Target, a YdhG-like domain-containing protein from the Terrabacteria group: MLESTIIEEYILAQTKDIQPRLTSVYHTIKAVMPDAAEKISYQMPTFWQHRNLIHFAAFKNHIGLYPGGTATTVFADQLTGYKTGKGSIQLPNDAPLPLALITDIARWCLAHNTQA

Starting nanobody (VHH), numbered sequentially along the chain: EVQLVESGGGLVQPGGSLRLSCAASGFTFSDYAMSWVRQAPGKGLEWVATIMDDGDDKIYVDSVKGRFTISRDNAKKSLYLQMNSLRAEDTAVYYCARFDPDKERGDVESAFAHRGQGTLVTVSS

Structure prediction before any mutation:
């Protein structure tokens, strides 16, 4: 059993109310990419394999998910209910987490990791 | 080609304020998260703040939280940094940078390879 990961430490530093939601996002992505390195990049939990694959972070009223601009384009039809930028998705704290969609996005990010 | 031009630096006393501006061209500004990074004399590049492409999500290094505000205007292709309560340790050349985290190779410089010439901020009594 490994001790707390750096992402787990990030989660524990957030308010208690959001910690279960952050843990759900973290475990969902980790299950997809268990071999990716976990790090904090620019104060965001990050999964890395040859490059940063996906970030997430807590904000006041949402969790931000950052899979990159190509992923948000590919998943645009499934994202119509969410506030998005080109590379960003807002997951509101007052709505259920779309864990299946997060899984699919994470799988896409891992599968398209072709850069050296 | 990517061009980023910073302005607004200068000499200010501790406790003072400055507002930095950055004009961007040569890329689709609204597609990218944008950052301010700084380099103190004789030191390496330090990340300061990032604003995501949607303009809503802002992240700061702990040492500037509550004092600095990053903002952007996508229509004007401009990035800003409002710096309040300035301290001597904020003295640095400040760079406007396009945030390319997927190109990071273990250092901040690879993530912020697209940055301008910088604008000098000196905080001194």
């Amino acid at each position: 059993m490994l001790e707390s990961t750096i992402i787990e430490e990030y989660i524990l530093a957030q308010t208690k109310d959001i910690q279960p939601r952050l843990t759900s996002v973290y475990h969902t992505i980790k299950a997809v990419m268990p071999d990716a390195a976990e790090k904090i990049s620019y104060q965001m939990p990050t999964f890395w394999q040859h490059r940063n694959l996906i970030h997430f972070a807590a904000f006041k009223n949402h969790i931000g998910l950052y899979p990159g601009g190509t992923a948000t384009t590919v998943f645009a039809d499934q994202l119509t209910g969410y506030k998005t930028g080109k590379g960003s998705i807002q997951l509101p704290n007052d709505a259920p987490l779309p864990l299946a969609l997060i899984t699919d996005i994470a799988r896409w990010c891992l599968a398209h990791n072709t850069q050296a | 080609e990517v061009q980023l031009v910073e302005s607004g630096g200068g000499l200010v006393q501790p406790g003072g304020s400055l507002r930095l501006s950055c004009a961007a061209s040569g890329f689709t500004f609204s597609d990218y998260a944008m950052s301010w990074v700084r380099q103190a004399p004789g030191k390496g590049l330090e990340w300061v703040a990032t604003i995501m492409d949607d303009g809503d999500d802002k992240i700061y290094v702990d040492s500037v939280k509550g004092r600095f505000t990053i903002s952007r205007d996508n229509a004007k292709k401009s990035l800003y940094l409002q710096m309040n309560s300035l301290r001597a340790e904020d003295t640095a050349v400040y760079y406007c940078a396009r945030f390319d985290p997927d190109k990071e190779r273990g250092d901040v410089e690879s993530a912020f390879a697209h940055r301008g010439q910088g604008t000098l901020v000196t905080v001194s009594s």

All structures and outcomes here come from computation, and none has been measured in an experiment.

## Candidate 1: E104D

E104, in the binder's CDR3, forms a salt bridge with target K39, hydrogen bonds to target Y42 and N52, and rests against Y42. The E104D variant is predicted to perform better against the target than its parent, the starting design.

D104 gives up the salt bridge but keeps the other contacts, adding packing and a backbone-to-backbone hydrogen bond with target N52. Binder D102 and R105 gain backbone hydrogen bonds to target R51 and W48, respectively. A shorter side chain probably lets the loop settle more comfortably. E104D is carried forward.

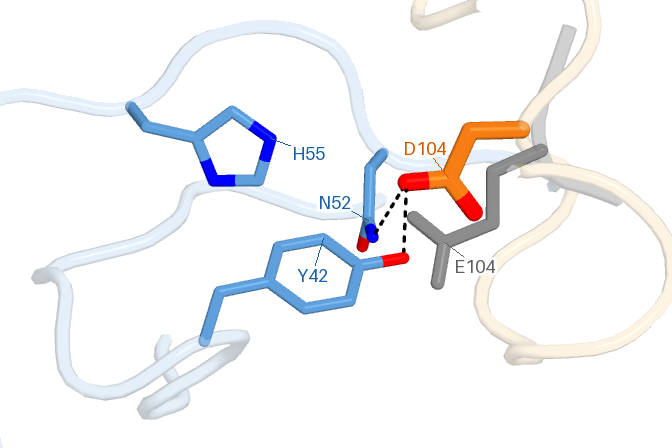
E104D near target Y42, N52 and H55, with the parent overlaid on the new pose, the old side chain gray, the new one orange and target residues blue. In every panel, a dashed line is a polar contact in that particular model; the discussion ignores those that don't recur across predictions.

## Candidate 2: D31W

In the parent, D31 of CDR1 shares a backbone-to-backbone hydrogen bond with target K86. For the D31W variant, the predicted affinity holds steady.

W31 keeps that bond and also leans on K86. A main-chain contact may explain why such a different side chain is tolerated. The parent keeps D31.

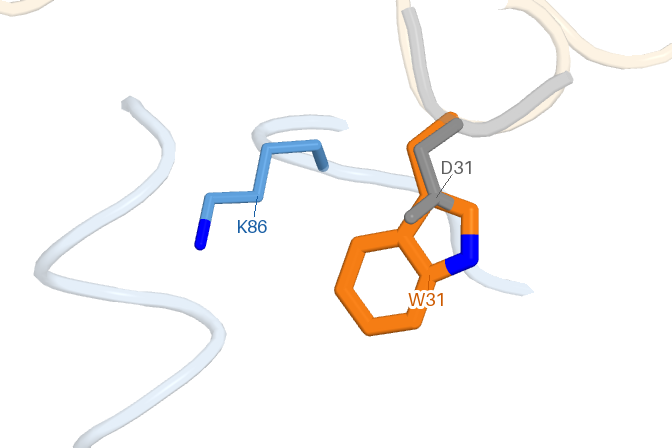
D31W beside target K86.

## Candidate 3: I59Y

I59 of CDR2 sits against target Q43, M44 and F59. If you make I59Y in this binder, modelled binding goes down.

Tyrosine still meets target M44 and F59 but loses Q43. This largely nonpolar patch seems to suit the compact, branched isoleucine better than a long ring with a polar tip. I59 stays.

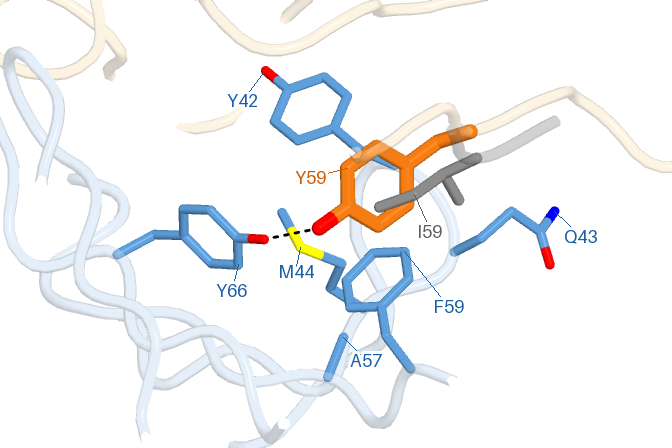
I59Y among target residues including Q43, M44 and F59.

## Candidate 4: G106Y

G106 of CDR3 only grazes target K39, W48 and N52. The G106Y variant is predicted to perform worse than the parent.

Y106 merely brushes target R51. Binder D104 gains a hydrogen bond to target H55, but the CDR3 backbone bonds to target R51 and N52 disappear, as does the salt bridge from binder D56 to target K83. Replacing flexible glycine with a bulky residue probably shifts the loop. G106 stays.

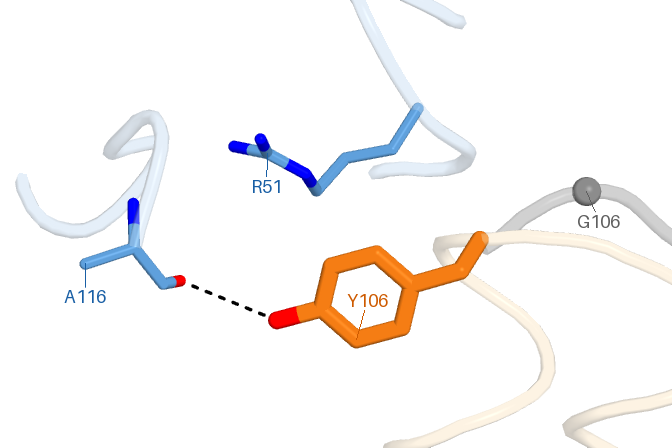
G106Y with target R51 and A116, the parent overlaid on the new pose.

## Candidate 5: D53E and D54Y

In CDR2, D53 has only marginal contact with target T84, G85, K86 and S88. Its neighbor D54 lies against target K83, forms a salt bridge with it and hydrogen bonds to target Q90. For the double variant, the computed affinity improves.

E53 packs against target G85 and hydrogen bonds to S88. Y54 covers target K83 and T84 and bonds to the T84 backbone, while binder D56 takes over the bond to Q90. Both longer reach and added aromatic surface may help, though their shares cannot be separated. This candidate becomes the parent.

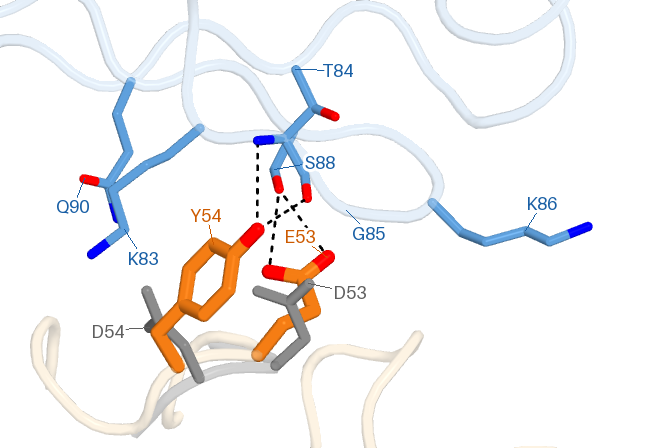
D53E and D54Y with target K83, T84, G85, K86, S88 and Q90.

## Candidate 6: D102E and G106L

D102 of CDR3 lies against target G68 and G69. It hydrogen bonds to target T70, to the backbones of G69 and T70, and through its own backbone to target R51. Binder G106 skims target K39, W48 and N52. If you make both substitutions, predicted binding drops sharply.

E102 retains the bonds to G69 and T70 but loses G68 and R51, and L106 finds no lasting partner. Binder D104 stops packing against target Y42, although the loop picks up other contacts with target H55 and R51. The extra bulk may distort CDR3. Neither substitution is kept.

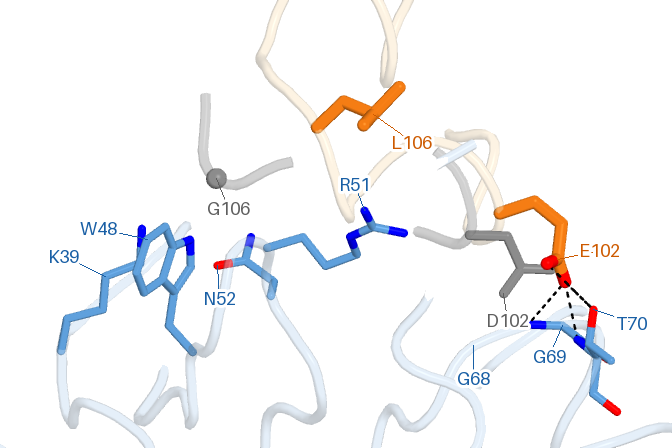
D102E and G106L with target residues including W48, R51, G68, G69 and T70.

## Candidate 7: M52V, I59V and D102Q

In CDR2, M52 touches target Y66, and I59 touches target Q43, M44 and F59. In CDR3, D102 holds target R51 and the stretch from G68 to T70. The triple variant is predicted to perform far worse than the parent.

V52 still reaches Y66, but V59 keeps only target F59, and Q102 keeps only the backbone bond to R51. Thinner nonpolar packing and the loss of a carboxylate suited to backbone NH groups could both contribute. The parent is unchanged.

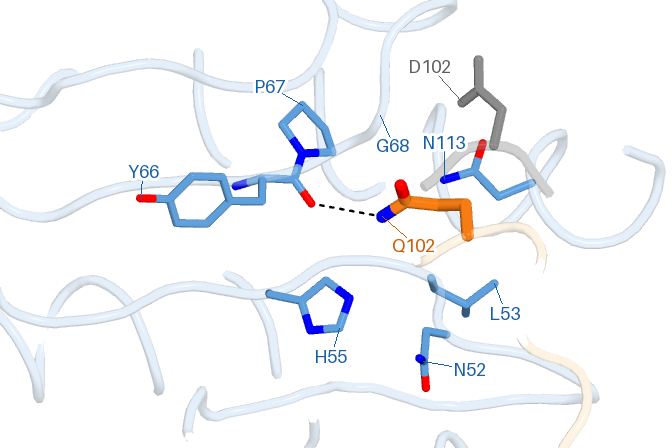
D102Q with target residues including N52, H55, Y66 and G68.

## Candidate 8: M52F, Y54D and I59Y

All three positions lie in CDR2, where M52 contacts target Y66, Y54 contacts target K83 and T84, and I59 contacts target Q43, M44 and F59. For this variant, the predicted affinity declines.

F52 adds packing with target M44 and F59, and Y59 adds target A57 and a bond to the A58 backbone. D54 forms a salt bridge with K83, but the tyrosine's contacts are gone, and binder D56 loses target K83 and Q90. Those losses may outweigh the new aromatic packing, or the two rings may crowd the site. None of the three is kept.

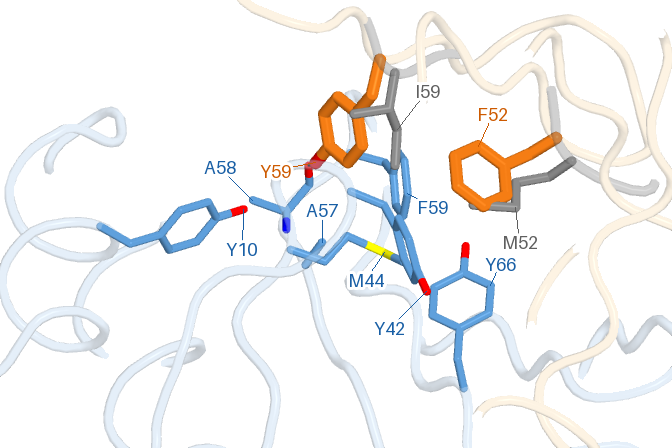
M52F and I59Y with target residues including M44, A57, A58, F59 and Y66.

## Candidate 9: D57I and F99H

D57 of CDR2 nestles against target F59 and H62 and hydrogen bonds to H62, while F99 of CDR3 rests on target Y42. If you make both substitutions, computed binding falls steeply.

Both new residues keep their packing partners, but isoleucine cannot supply the bond to H62. Packing elsewhere with target K86, G68 and Y42 thins, despite a new bond from binder D62 to target Q43. The missing H62 bond is a plausible cause, and the more polar ring at position 99 may add to it. Both are set aside.

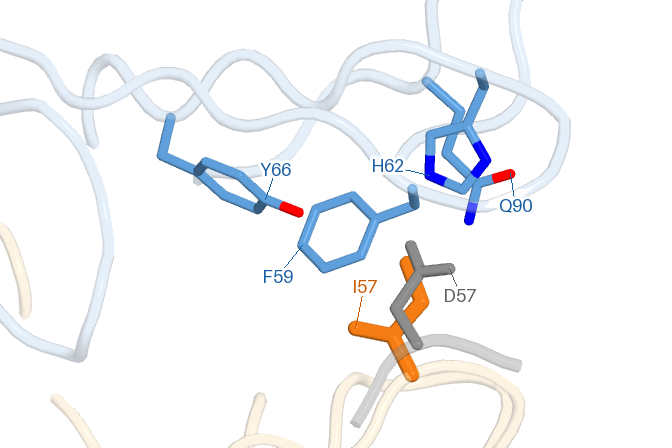
D57I with target F59, H62, Y66 and Q90.

## Candidate 10: D57L

Here binder D57, which touches target F59 and bonds to target H62, changes alone. The D57L variant is predicted to perform far worse than the parent.

Leucine fits against the same two residues without the hydrogen bond, and binder D31 loses its packing with target K86. Since leucine resembles aspartate in shape, the result suggests that this site needs the polar, charged group. D57 stays.

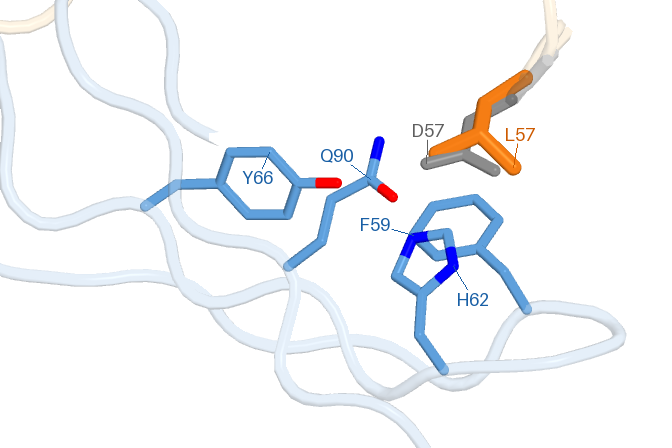
D57L with target F59, H62, Y66 and Q90.

## Candidate 11: D56N, D57Y and G106Y

In CDR2, D56 forms a salt bridge with target K83 and bonds to target Q90, and D57 engages target F59 and H62. G106 of CDR3 lightly contacts target K39, W48 and N52. For the triple variant, the expected affinity declines greatly.

The predicted placement of the binder is too uncertain for contacts to explain the result. It does agree with the earlier single substitutions at positions 57 and 106. The parent stands.

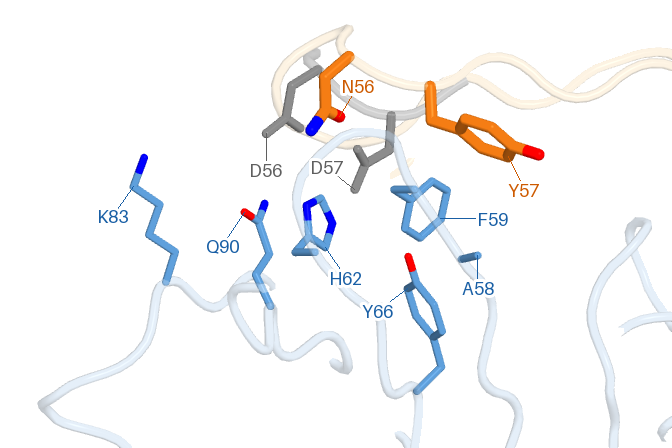
D56N and D57Y with target residues including F59, H62, K83 and Q90.

## Candidate 12: D56P and F99D

Binder D56 ties CDR2 to target K83 and Q90, and F99 of CDR3 meets target Y42. If you make both substitutions, modelled binding goes down by a wide margin.

Neither new residue stays in contact with the target. Proline removes a charge and restricts the backbone, while aspartate puts a charge where two aromatic rings met. Either could be costly, and neither is carried forward.

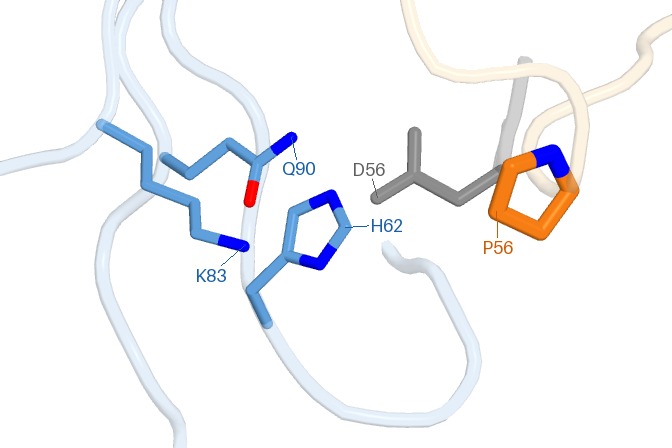
D56P with target H62, K83 and Q90.

## Candidate 13: D31Y, D102Y and K103R

D31 of CDR1 touches target K86 and shares a backbone bond with it. In CDR3, D102 engages target R51 and G68 to T70, while K103 hardly reaches R51. This variant is predicted to perform worse than the parent.

Y31 keeps only the backbone bond, and R103 has no stable contact. Y102 lies against target H55, Y66, P67 and G68, bonding to the Y66 backbone. Binder F99 gains target M44 and binder P101 trades target G68 for Y42 and N52, but binder D104 loses packing and a hydrogen bond with N52. The rearranged loop may not make up for its lost polar contacts. The parent is retained.

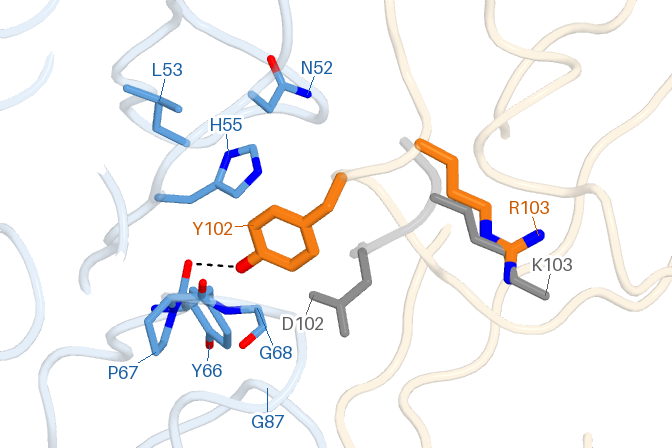
D102Y and K103R near target H55, Y66, P67 and G68, the parent overlaid on the new pose.

## Candidate 14: Y32F and Y54K

Y32 of CDR1 leans on target K86. Y54 of CDR2 covers target K83 and T84 and bonds to the T84 backbone. For the double variant, the computed affinity declines.

F32 preserves the K86 contact, but K54 finds no steady partner and binder D56 loses its salt bridge with K83. A lysine placed near another positive charge is the likelier cause, though it is not tested alone. Neither substitution is kept.

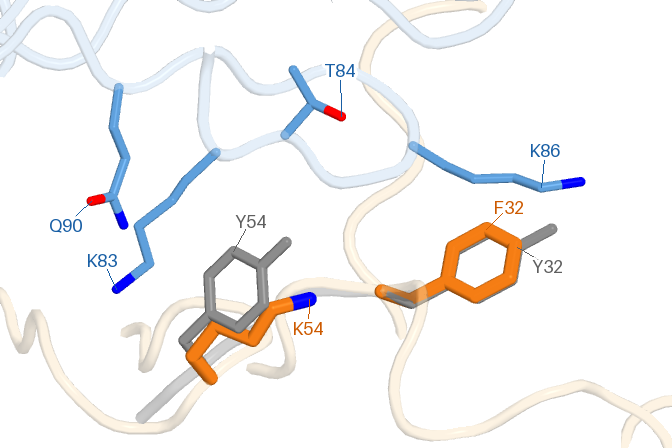
Y32F and Y54K with target K83, T84, K86 and Q90.

## Candidate 15: D31N, Y32R and D104G

D31 and Y32 of CDR1 both contact target K86, and D104 of CDR3 packs and hydrogen bonds with target Y42 and N52. If you make all three substitutions, predicted binding goes up.

N31 keeps the backbone bond to K86, and R32 lies against that lysine despite their like charges. G104 only grazes target H50 and R51. Binder F99 gains target M44 and binder P101 gains target Y42 and N52, while CDR3 loses contacts with target G68 and G69. Glycine may free the loop to repack, but similar gains appear in candidate 13, so the contacts do not fully explain the result. All three are carried forward.

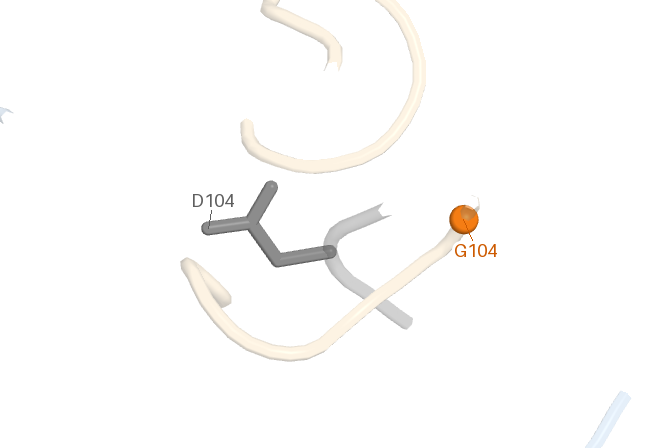
D104G with the parent overlaid on the new pose and no target residue near enough to draw.

## Candidate 16: E53Y and D57S

In CDR2, E53 touches target G85 and bonds to target S88, while D57 touches target F59 and bonds to target H62. The double variant is predicted to perform far worse than the parent.

No reliable binding geometry emerges, so the contacts offer no explanation. Serine may be too short to replace aspartate, and tyrosine may fit poorly at position 53. Neither is kept.

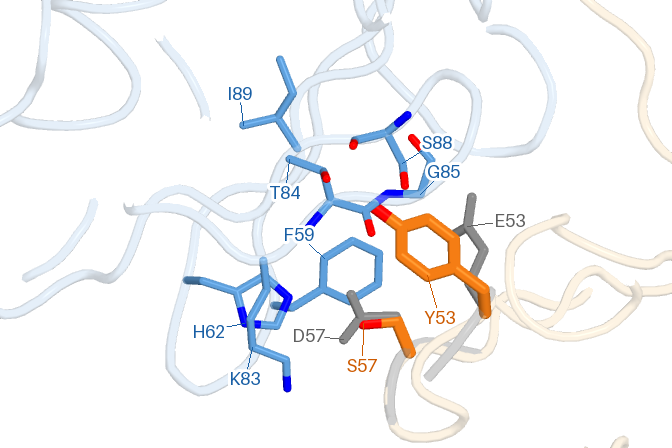
E53Y and D57S laid onto the parent's pose, near target F59, H62, G85 and S88.

## The final design

Candidate 15 is the best overall and is predicted to bind far better than the starting nanobody. It differs from the start by D31N, Y32R, D53E, D54Y and E104G.

Final sequence: EVQLVESGGGLVQPGGSLRLSCAASGFTFSNRAMSWVRQAPGKGLEWVATIMEYGDDKIYVDSVKGRFTISRDNAKKSLYLQMNSLRAEDTAVYYCARFDPDKGRGDVESAFAHRGQGTLVTVSS

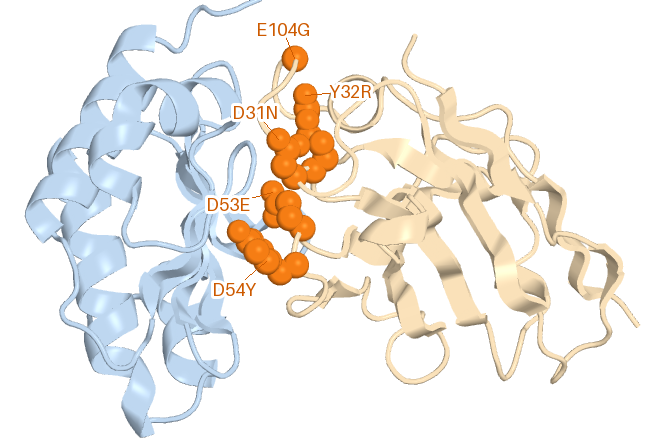
The whole final complex, with the target pale blue, the binder pale orange and side chains that differ from the start as orange spheres.

## What the target wants from a binder

The predictions favor a CDR2 that combines acidic groups with close packing. The clearest case is binder D57 at target H62, since every candidate that replaces it fares far worse. Evidence from combined substitutions supports binder D56 at target K83 and Q90, and binder E53 and Y54 along the target loop from K83 to S88.

Nonpolar and aromatic side chains carry much of the remaining modelled interface. Binder I59 meets target Q43, M44 and F59, and binder M52 meets target Y66. Binder W47, F99, P101 and F112 gather around target Y42, though only F99 among these is varied. In CDR3, the favored designs have a small residue at 104, glycine at 106 and aspartate at 102. Binder position 31 holds target K86 through the backbone and appears tolerant.

The predictions argue against a nonpolar residue at binder position 57, tyrosine at 59 and bulk at 106. Less directly, they also disfavor a positive charge at 54, loss of the acid at 56 and a polar or charged residue at 99.